User: What is the target, and where does the binder sit on it?

Model: It is an Immunity protein 63 domain-containing protein from an Anaerolineales bacterium. The site combines an acidic patch, a hydrophobic stretch of strands and a glycine-containing loop. All structures and outcomes here are computed predictions, untested by experiment.

User: Here is the target: MNLDELKQRLHDAGCNTGNYHIGEPWVVSDVYCLAKRNGRFYFFYTERGQDSPPEKIFDNEAEACQYYYDFVMNIRHNHLVGFYQSANSLQRHAAFLEKHGIATTYDKIPYGGWHDPRYRLFVEGMAIFTVRQLLPNLPLNDQSELPHAD

And the starting design, a three-helix minibinder: MTKEELKKLLEEFYKLRRKYKRNRHNMSDKEKKKAIVKLFELARKVAKESEEEAVRKSIMELAKEIIFFDIQ

Backbone model:
Amino acid sequence: MNLDELKQRLHDAGCNTGNYHIGEPWVVSDVYCLAKRNGRFYFFYTERGQDSPPEKIFDNEAEACQYYYDFVMNIRHNHLVGFYQSANSLQRHAAFLEKHGIATTYDKIPYGGWHDPRYRLFVEGMAIFTVRQLLPNLPLNDQSELPHAD
Amino acid sequence: MTKEELKKLLEEFYKLRRKYKRNRHNMSDKEKKKAIVKLFELARKVAKESEEEAVRKSIMELAKEIIFFDIQ
């Protein structure tokens, strides 16, 4: 496996792009990266342009790519698809997705305190591709209109 | 609340936020929820007690950023 194949496989598996980065981390933060530098492959964490000392260094591309693939595939890839003030909106949008065979999870956040919560709606992994086909304007909110179920 | 107590709340907030950002990949849903709830509790306490408007606004924005890490 080379870097291009690695990138394609992680994408096709429905990995959240917030959980991995291949290449120099010029425009990303708070993620573990795999980067090729002077013929070697470096696995490291980046935070606001500050790279950690590498946790792993590889001379072999296939080994580096397999290590990083296994690392990323061990992460849970939740995708935020809805953000609501209303529990009713959450329920309606979750029911729509569930009706289309898409499993959902959710949580409740005390955003302005427990009297002013927010609800987050998630789908897992590859389900994001189906959600994007059904609902092109993500994330959903209380104002979002759902297409009619046929 | 004293200035020293407020400083300790700020330090606790920044430590927890940094830990969350770095470790979230290996956290369970229960662990993530606990961390997010605590971050918002700390942020609201700082925002209530700080005399500086810039601190009040920035602390809540830093807590809110955590919510959207999974948008991709």

The first candidate is Arg17Val + Lys21Arg + Arg24Leu, in the binder's helix 1. Arg17 lies near the target's like-charged Arg48, Lys21 forms salt bridges with its Asp30 and Glu47, and Arg24 hydrogen-bonds to its backbone at Gly18 and Asp30. Can this be regarded as beneficial?

Model: No, it is predicted to be strongly detrimental, with no reliable pose. Leucine cannot donate arginine's side-chain hydrogen bonds, a possible cause, though the swaps are not separated.

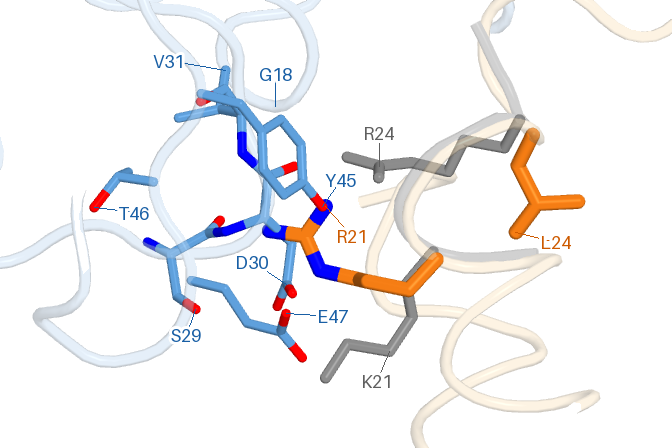
Lys21Arg + Arg24Leu laid onto the earlier pose near target Gly18, Asp30 and Glu47, with old side chains gray, new ones orange and target residues blue. These views use one predicted model apiece and draw its polar contacts as dashes; some don't hold up in repeat predictions, and the text doesn't count them.

User: Lys21Ile + Arg24Tyr + Asp70His changes two of those positions and binder Asp70, which pairs backbones with target Leu80 and touches Phe122. Upgrade or downgrade?

Model: A large predicted downgrade, without a trustworthy placement. Isoleucine cannot form salt bridges with the acidic patch, but any of the swaps could contribute.

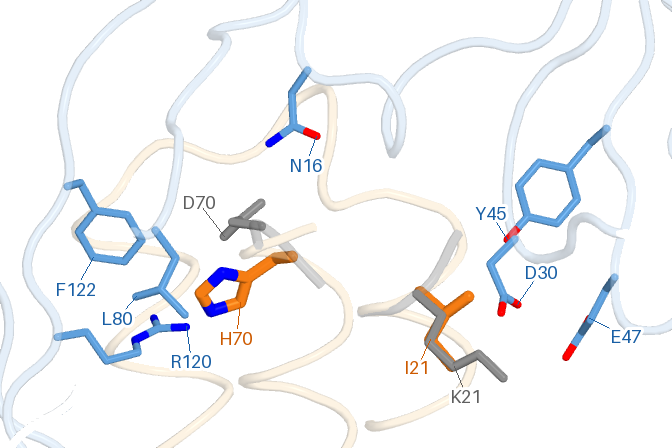
Asp70His + Lys21Ile laid onto the earlier pose near target Asp30, Glu47 and Leu80.

User: Take Arg24Lys + Arg44Leu + Ile67Met. Arg44, in helix 2, hydrogen-bonds to the backbone of target Pro110; Ile67, in helix 3, nestles against target Phe83, Ile109 and Tyr111. Good idea or bad?

Model: Bad; predicted binding drops sharply. The binder finds no dependable position, so contacts cannot apportion blame.

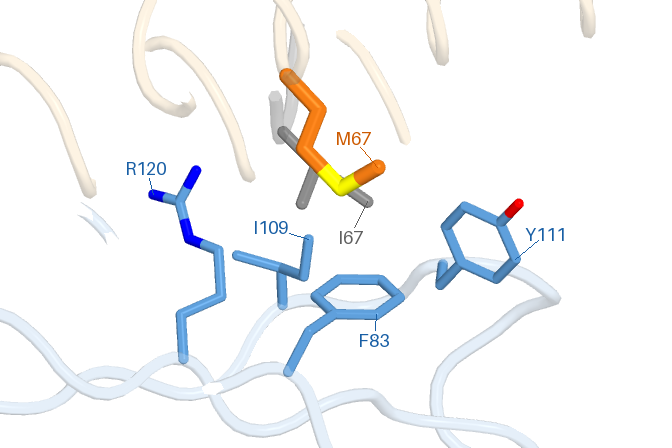
Ile67Met near target Phe83, Ile109 and Tyr111.

User: In Arg18Asn + Arg24Ser + Asp29Tyr, Arg18 starts out paired with target Glu47, and Asp29 with target Arg76. Is this predicted to be the better binder?

Model: No, predicted far worse, with the docking uncertain. Removing both charge pairs and shortening residue 24 may give up too much together.

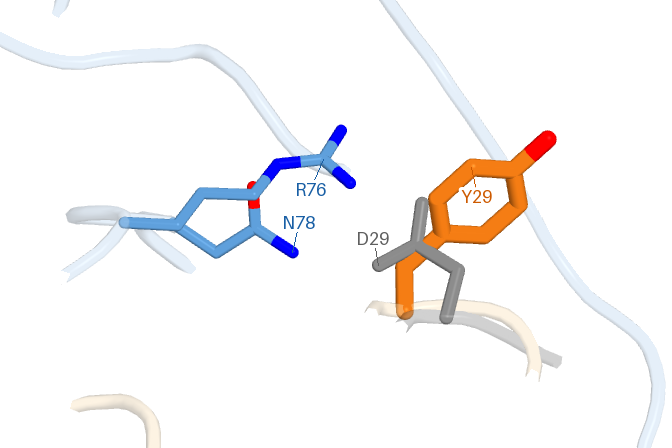
Asp29Tyr near target Arg76 and Asn78.

User: Helix 1's Arg22 rests against target Tyr45. After Arg22Met alone, how well does it bind?

Model: Probably far less well, and no convincing pose emerges. Methionine is also long, so arginine's charged tip may be what matters beside that ring.

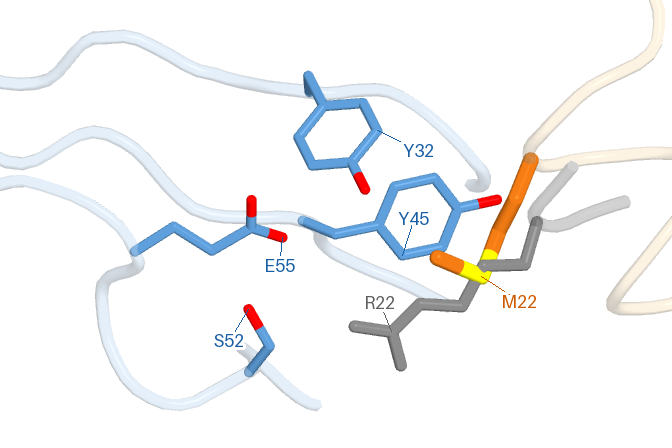
Arg22Met near target Tyr32, Tyr45 and Glu55.

User: Can Arg24Phe, putting a ring where arginine bonds to the target backbone, be regarded as beneficial?

Model: No, it is computed to be very detrimental, leaving the binding mode unresolved. This isolates position 24 and suggests the backbone carbonyls there need a donor, which phenylalanine lacks.

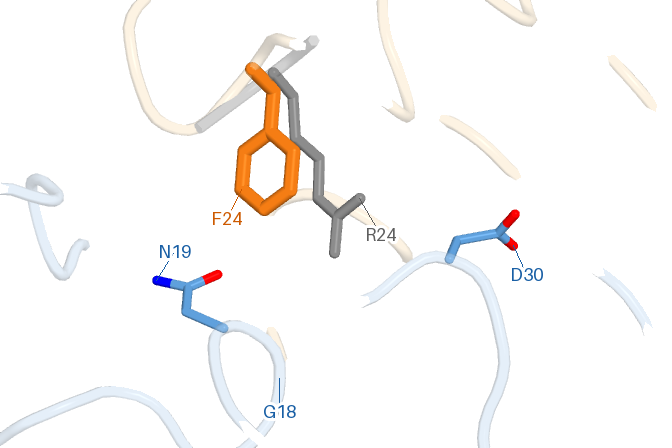
Arg24Phe near target Gly18, Asn19 and Asp30.

User: Asp29Gln replaces the helix 2 acid that pairs with target Arg76. Upgrade or downgrade?

Model: A large predicted upgrade, and the new incumbent. Gln29 hydrogen-bonds to target Asn78 and Thr105 and leans on Phe122, which binder Asp70 releases. Binder Arg24 adds a bond to target Asn19, and Lys33 reaches target Asp107. A longer, neutral amide that both donates and accepts seems to suit this spot better than a salt bridge.

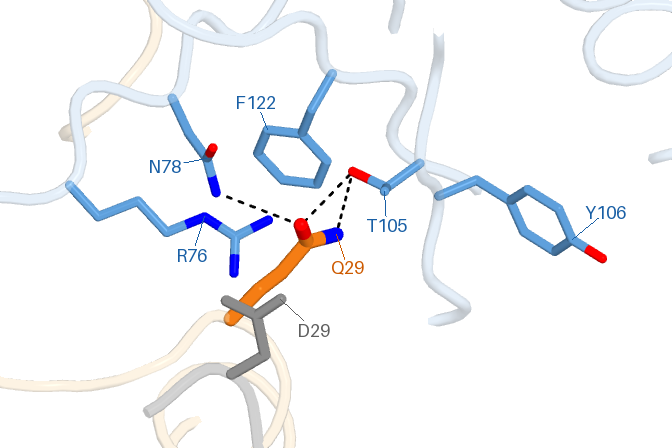
Asp29Gln near target Arg76, Asn78, Thr105 and Phe122.

User: With Gln29 carried forward, Arg24Lys keeps the charge on the residue bonded to target Gly18, Asn19 and Asp30. Good idea or bad?

Model: Bad; modelled binding falls steeply. Lysine only grazes Gly18 and Asp30, and binder His25 loses target Asn19. Charge alone appears insufficient: arginine's broad guanidinium can reach several acceptors at once.

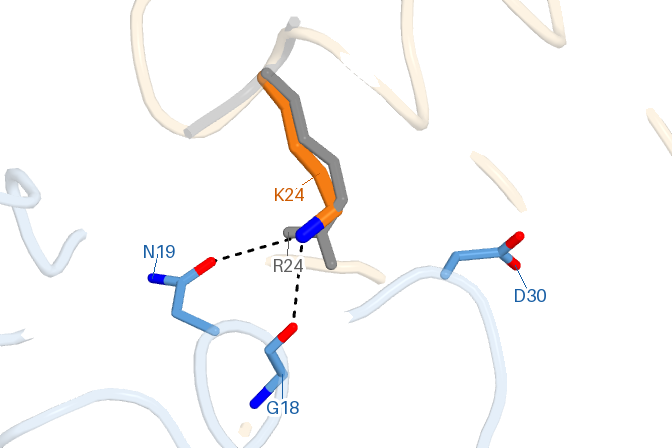
Arg24Lys near target Gly18, Asn19 and Asp30.

User: Helix 2's Phe40 lies against target Ile109 and Tyr111. Is Phe40Met predicted to be the better binder?

Model: No, predicted comparable, so the incumbent stays. Methionine keeps Tyr111 but loses Ile109, suggesting that a flexible hydrophobic chain can stand in for the ring.

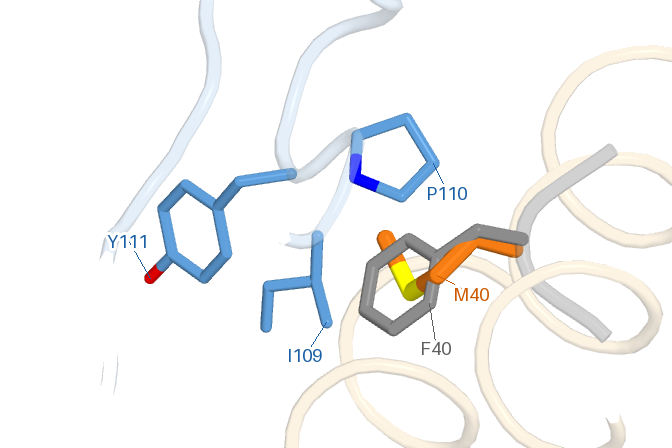
Phe40Met near target Ile109, Pro110 and Tyr111.

User: Consider Arg44His + Ser58Glu + Phe69His. Arg44 bonds to target Pro110's backbone and touches Gly113, Ser58 has no lasting contact, and tail residue Phe69 brushes target Asp30. How well does this bind?

Model: Probably better than before, and it becomes the incumbent. His44 hydrogen-bonds to the target backbone at Pro110, Tyr111 and Gly113, His69 bonds to Asp30, and Glu58 stays off the interface. Compact polar rings plausibly suit the exposed loop backbone and the acid, but no single swap can claim the gain.

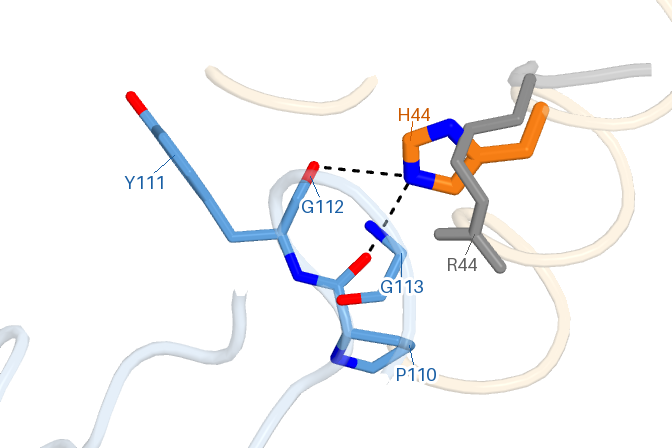
Arg44His near target Pro110, Tyr111, Gly112 and Gly113.

User: On that incumbent comes Arg24Tyr + Lys32Ser + Ile71Thr. Arg24 holds its hydrogen bonds, Lys32 has no steady partner, and Ile71 sits against target Leu80 and Pro139. Can this be regarded as beneficial?

Model: No, it is predicted to be detrimental. Tyr24 merely skims target Asn19, Ser32 skims Arg76, and Thr71 hardly reaches Leu80. Binder Lys21 also loses target Glu47. Weaker polar anchoring and lost hydrophobic contact may both contribute.

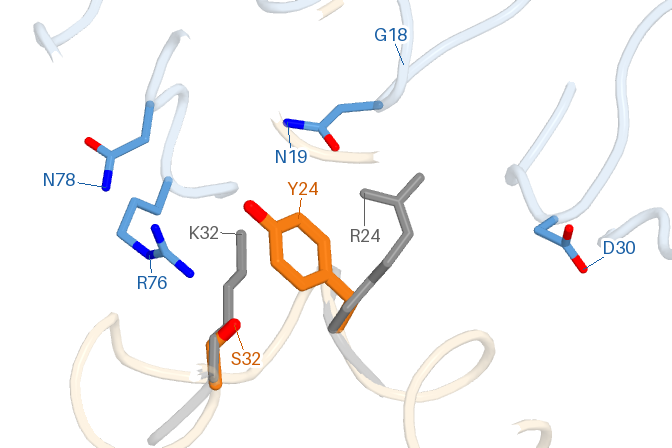
Arg24Tyr + Lys32Ser near target Gly18, Asn19, Asp30 and Arg76.

User: His69Asn changes the tail residue hydrogen-bonded to target Asp30. Upgrade or downgrade?

Model: A predicted downgrade. Asn69 makes no stable contact, while binder Gln29 and Ile36 lose target Phe122 and Ile109. Asparagine probably falls short of the acid, which supports a real role for histidine here.

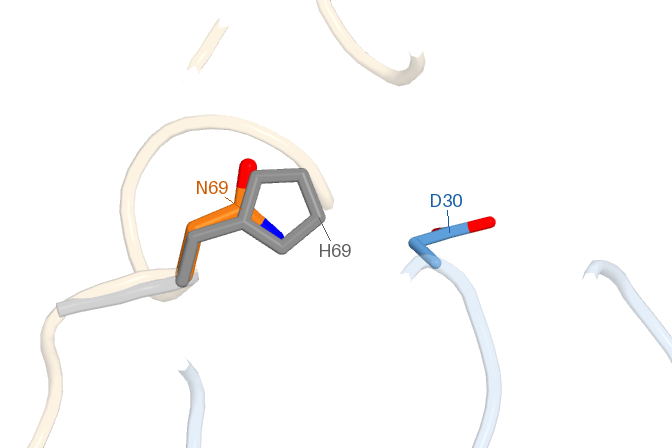
His69Asn near target Asp30.

User: In Tyr20Phe + Lys21Arg + Lys33Gln, Tyr20 has no regular target contact, Lys21 bridges to the acidic patch, and Lys33 touches target Asp107. Good idea or bad?

Model: Bad; expected binding drops. Phe20 remains unengaged, Arg21 keeps the salt bridges, and Gln33 adds a bond to target Lys108's backbone. However, binder His69 loses target Asp30. The bulkier arginine might displace it, though that is unproven.

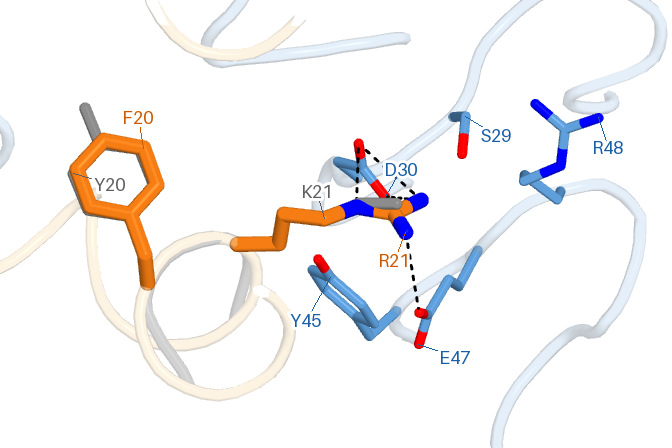
Lys21Arg + Tyr20Phe near target Asp30, Tyr45 and Glu47.

User: Helix 2's Ile36 contacts target Ile109. Is Ile36Val predicted to be the better binder?

Model: No, predicted comparable, and it is not kept. Valine still reaches Ile109, so the extra carbon seems dispensable.

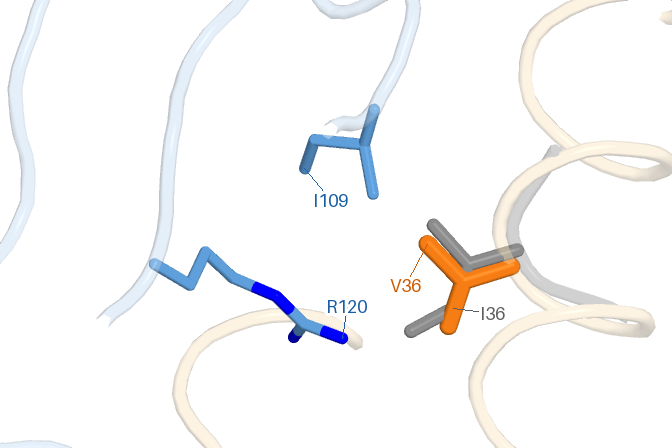
Ile36Val near target Ile109 and Arg120.

User: After Lys33Gln alone, at the helix 2 residue touching target Asp107, how well does it bind?

Model: Probably about as well as before; the incumbent stands. Gln33 keeps Asp107 and bonds to target Lys108's backbone, while binder Gln29 trades Thr105 for Asp107. The charge looks optional, which points to Tyr20Phe or Lys21Arg in the earlier loss.

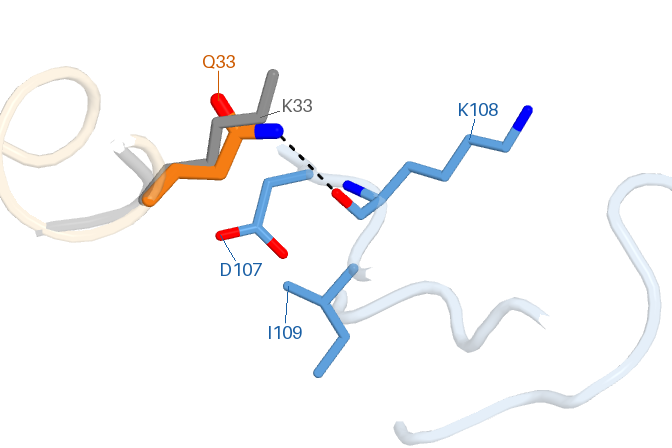
Lys33Gln near target Asp107, Lys108 and Ile109.

User: Lys21Arg + Val37Ala + Ile71Leu alters the lysine at the acidic patch, a valine against target Pro110 and Trp114, and the isoleucine against target Leu80 and Pro139. Can it be regarded as beneficial?

Model: No, it is predicted to be highly detrimental. Arg21 and Leu71 retain their main partners, but Ala37 loses Trp114, and binder Gln29 lets go of target Asn78 and Phe122. A gap left by alanine is one possible cause; Arg21, present only in losing combinations, is another.

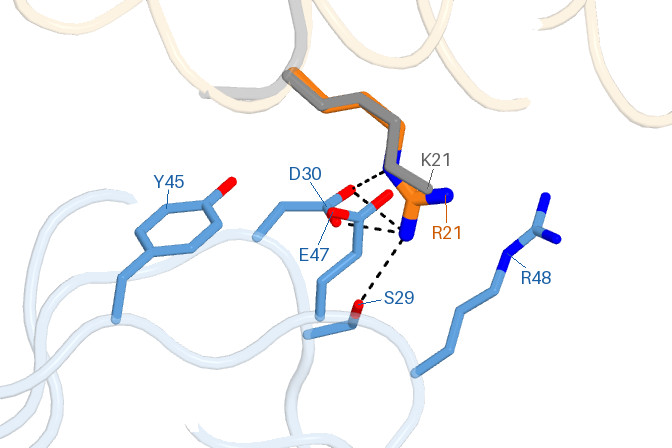
Lys21Arg near target Ser29, Asp30 and Glu47.

User: Lys32Leu changes a helix 2 residue with no steady target contact. Upgrade or downgrade?

Model: A large predicted downgrade. Leu32 just brushes target Arg76, and binder Ile71 loses target Pro139. The contacts don't explain so big a fall.

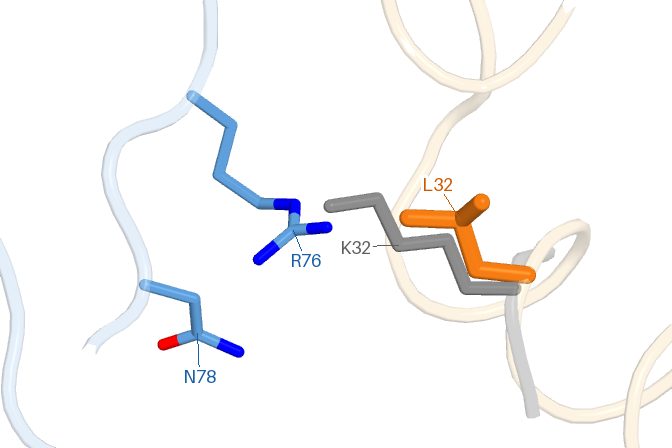
Lys32Leu near target Arg76 and Asn78.

User: Gln72Met changes the binder's C-terminal residue, which lightly touches target His79, Leu80, Ile128 and their neighbours. Good idea or bad?

Model: Neither, really. Predicted binding holds steady and the incumbent remains. Methionine makes the same glancing contacts, probably because the chain end is loosely held.

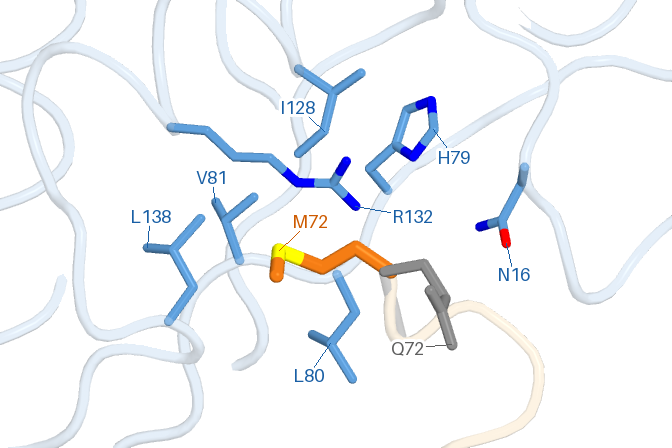
Gln72Met near target His79, Leu80, Ile128 and Arg132.

User: In His44Asn + Glu49Asp + Ile67Ala, His44 bonds along the target's glycine loop, Glu49 has no steady partner, and Ile67 meets target Phe83, Ile109 and Tyr111. Is this predicted to be the better binder?

Model: No, predicted far worse. Asn44 keeps its backbone bond to Pro110 but not to Tyr111 or Gly113, Asp49 stays unengaged, and Ala67 loses the hydrophobic packing. Binder Lys21 and Arg22 also lose target Glu47 and Tyr45. Shrinking both contact residues may loosen the whole interface, though their shares are unknown.

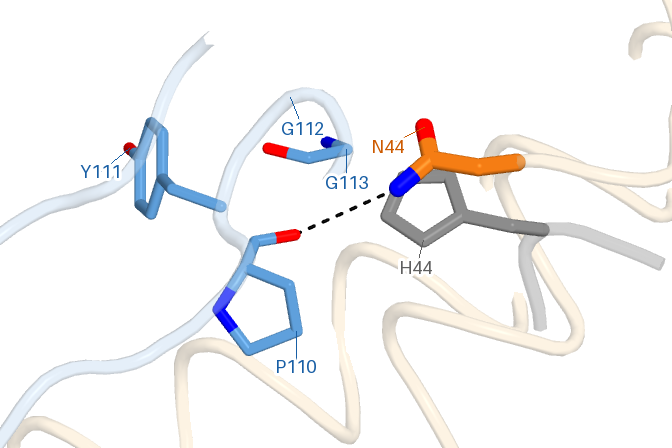
His44Asn near target Pro110, Tyr111, Gly112 and Gly113.

User: Which design is best overall?

Model: The one carrying Asp29Gln + Arg44His + Ser58Glu + Phe69His. It is predicted to bind far better than the start, with a confidently modelled interface.

Its sequence: MTKEELKKLLEEFYKLRRKYKRNRHNMSQKEKKKAIVKLFELAHKVAKESEEEAVRKEIMELAKEIIFHDIQ

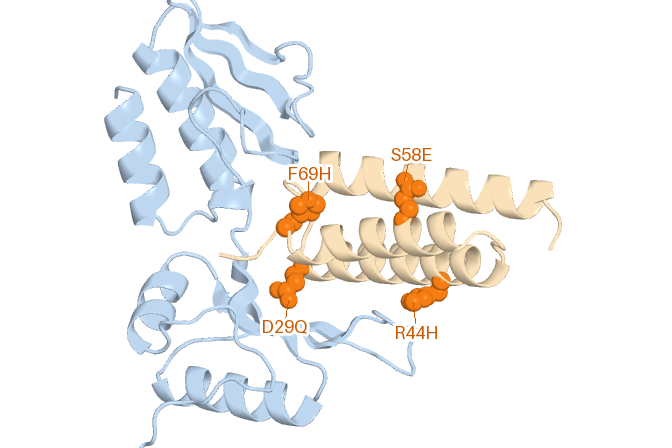
The final complex, with the target pale blue, the binder pale orange and side chains that differ from the start as orange spheres.

User: What does this target want from a binder?

Model: The predictions favor precisely placed polar groups. Binder position 24 wants arginine for the target's Gly18, Asn19 and Asp30, and 22 prefers arginine to methionine against Tyr45. Glutamine at 29 reaches target Asn78 and Thr105, and histidine at 69 meets Asp30. Lysine at 21 for the acidic patch and histidine at 44 for the glycine loop also look suitable, though both were changed only in combinations.

Hydrophobic side chains at binder 36, 37, 40, 67, 68 and 71 cover target Leu80, Phe83, Ile109 to Tyr111, and Trp114. Valine at 36 and methionine at 40 are tolerated, as are glutamine at 33 and methionine at 72.

The predictions argue against replacing Arg24, even with lysine, against asparagine at 69 and against leucine at 32. More tentatively, they disfavor arginine at 21 and trimming 37 or 67 to alanine.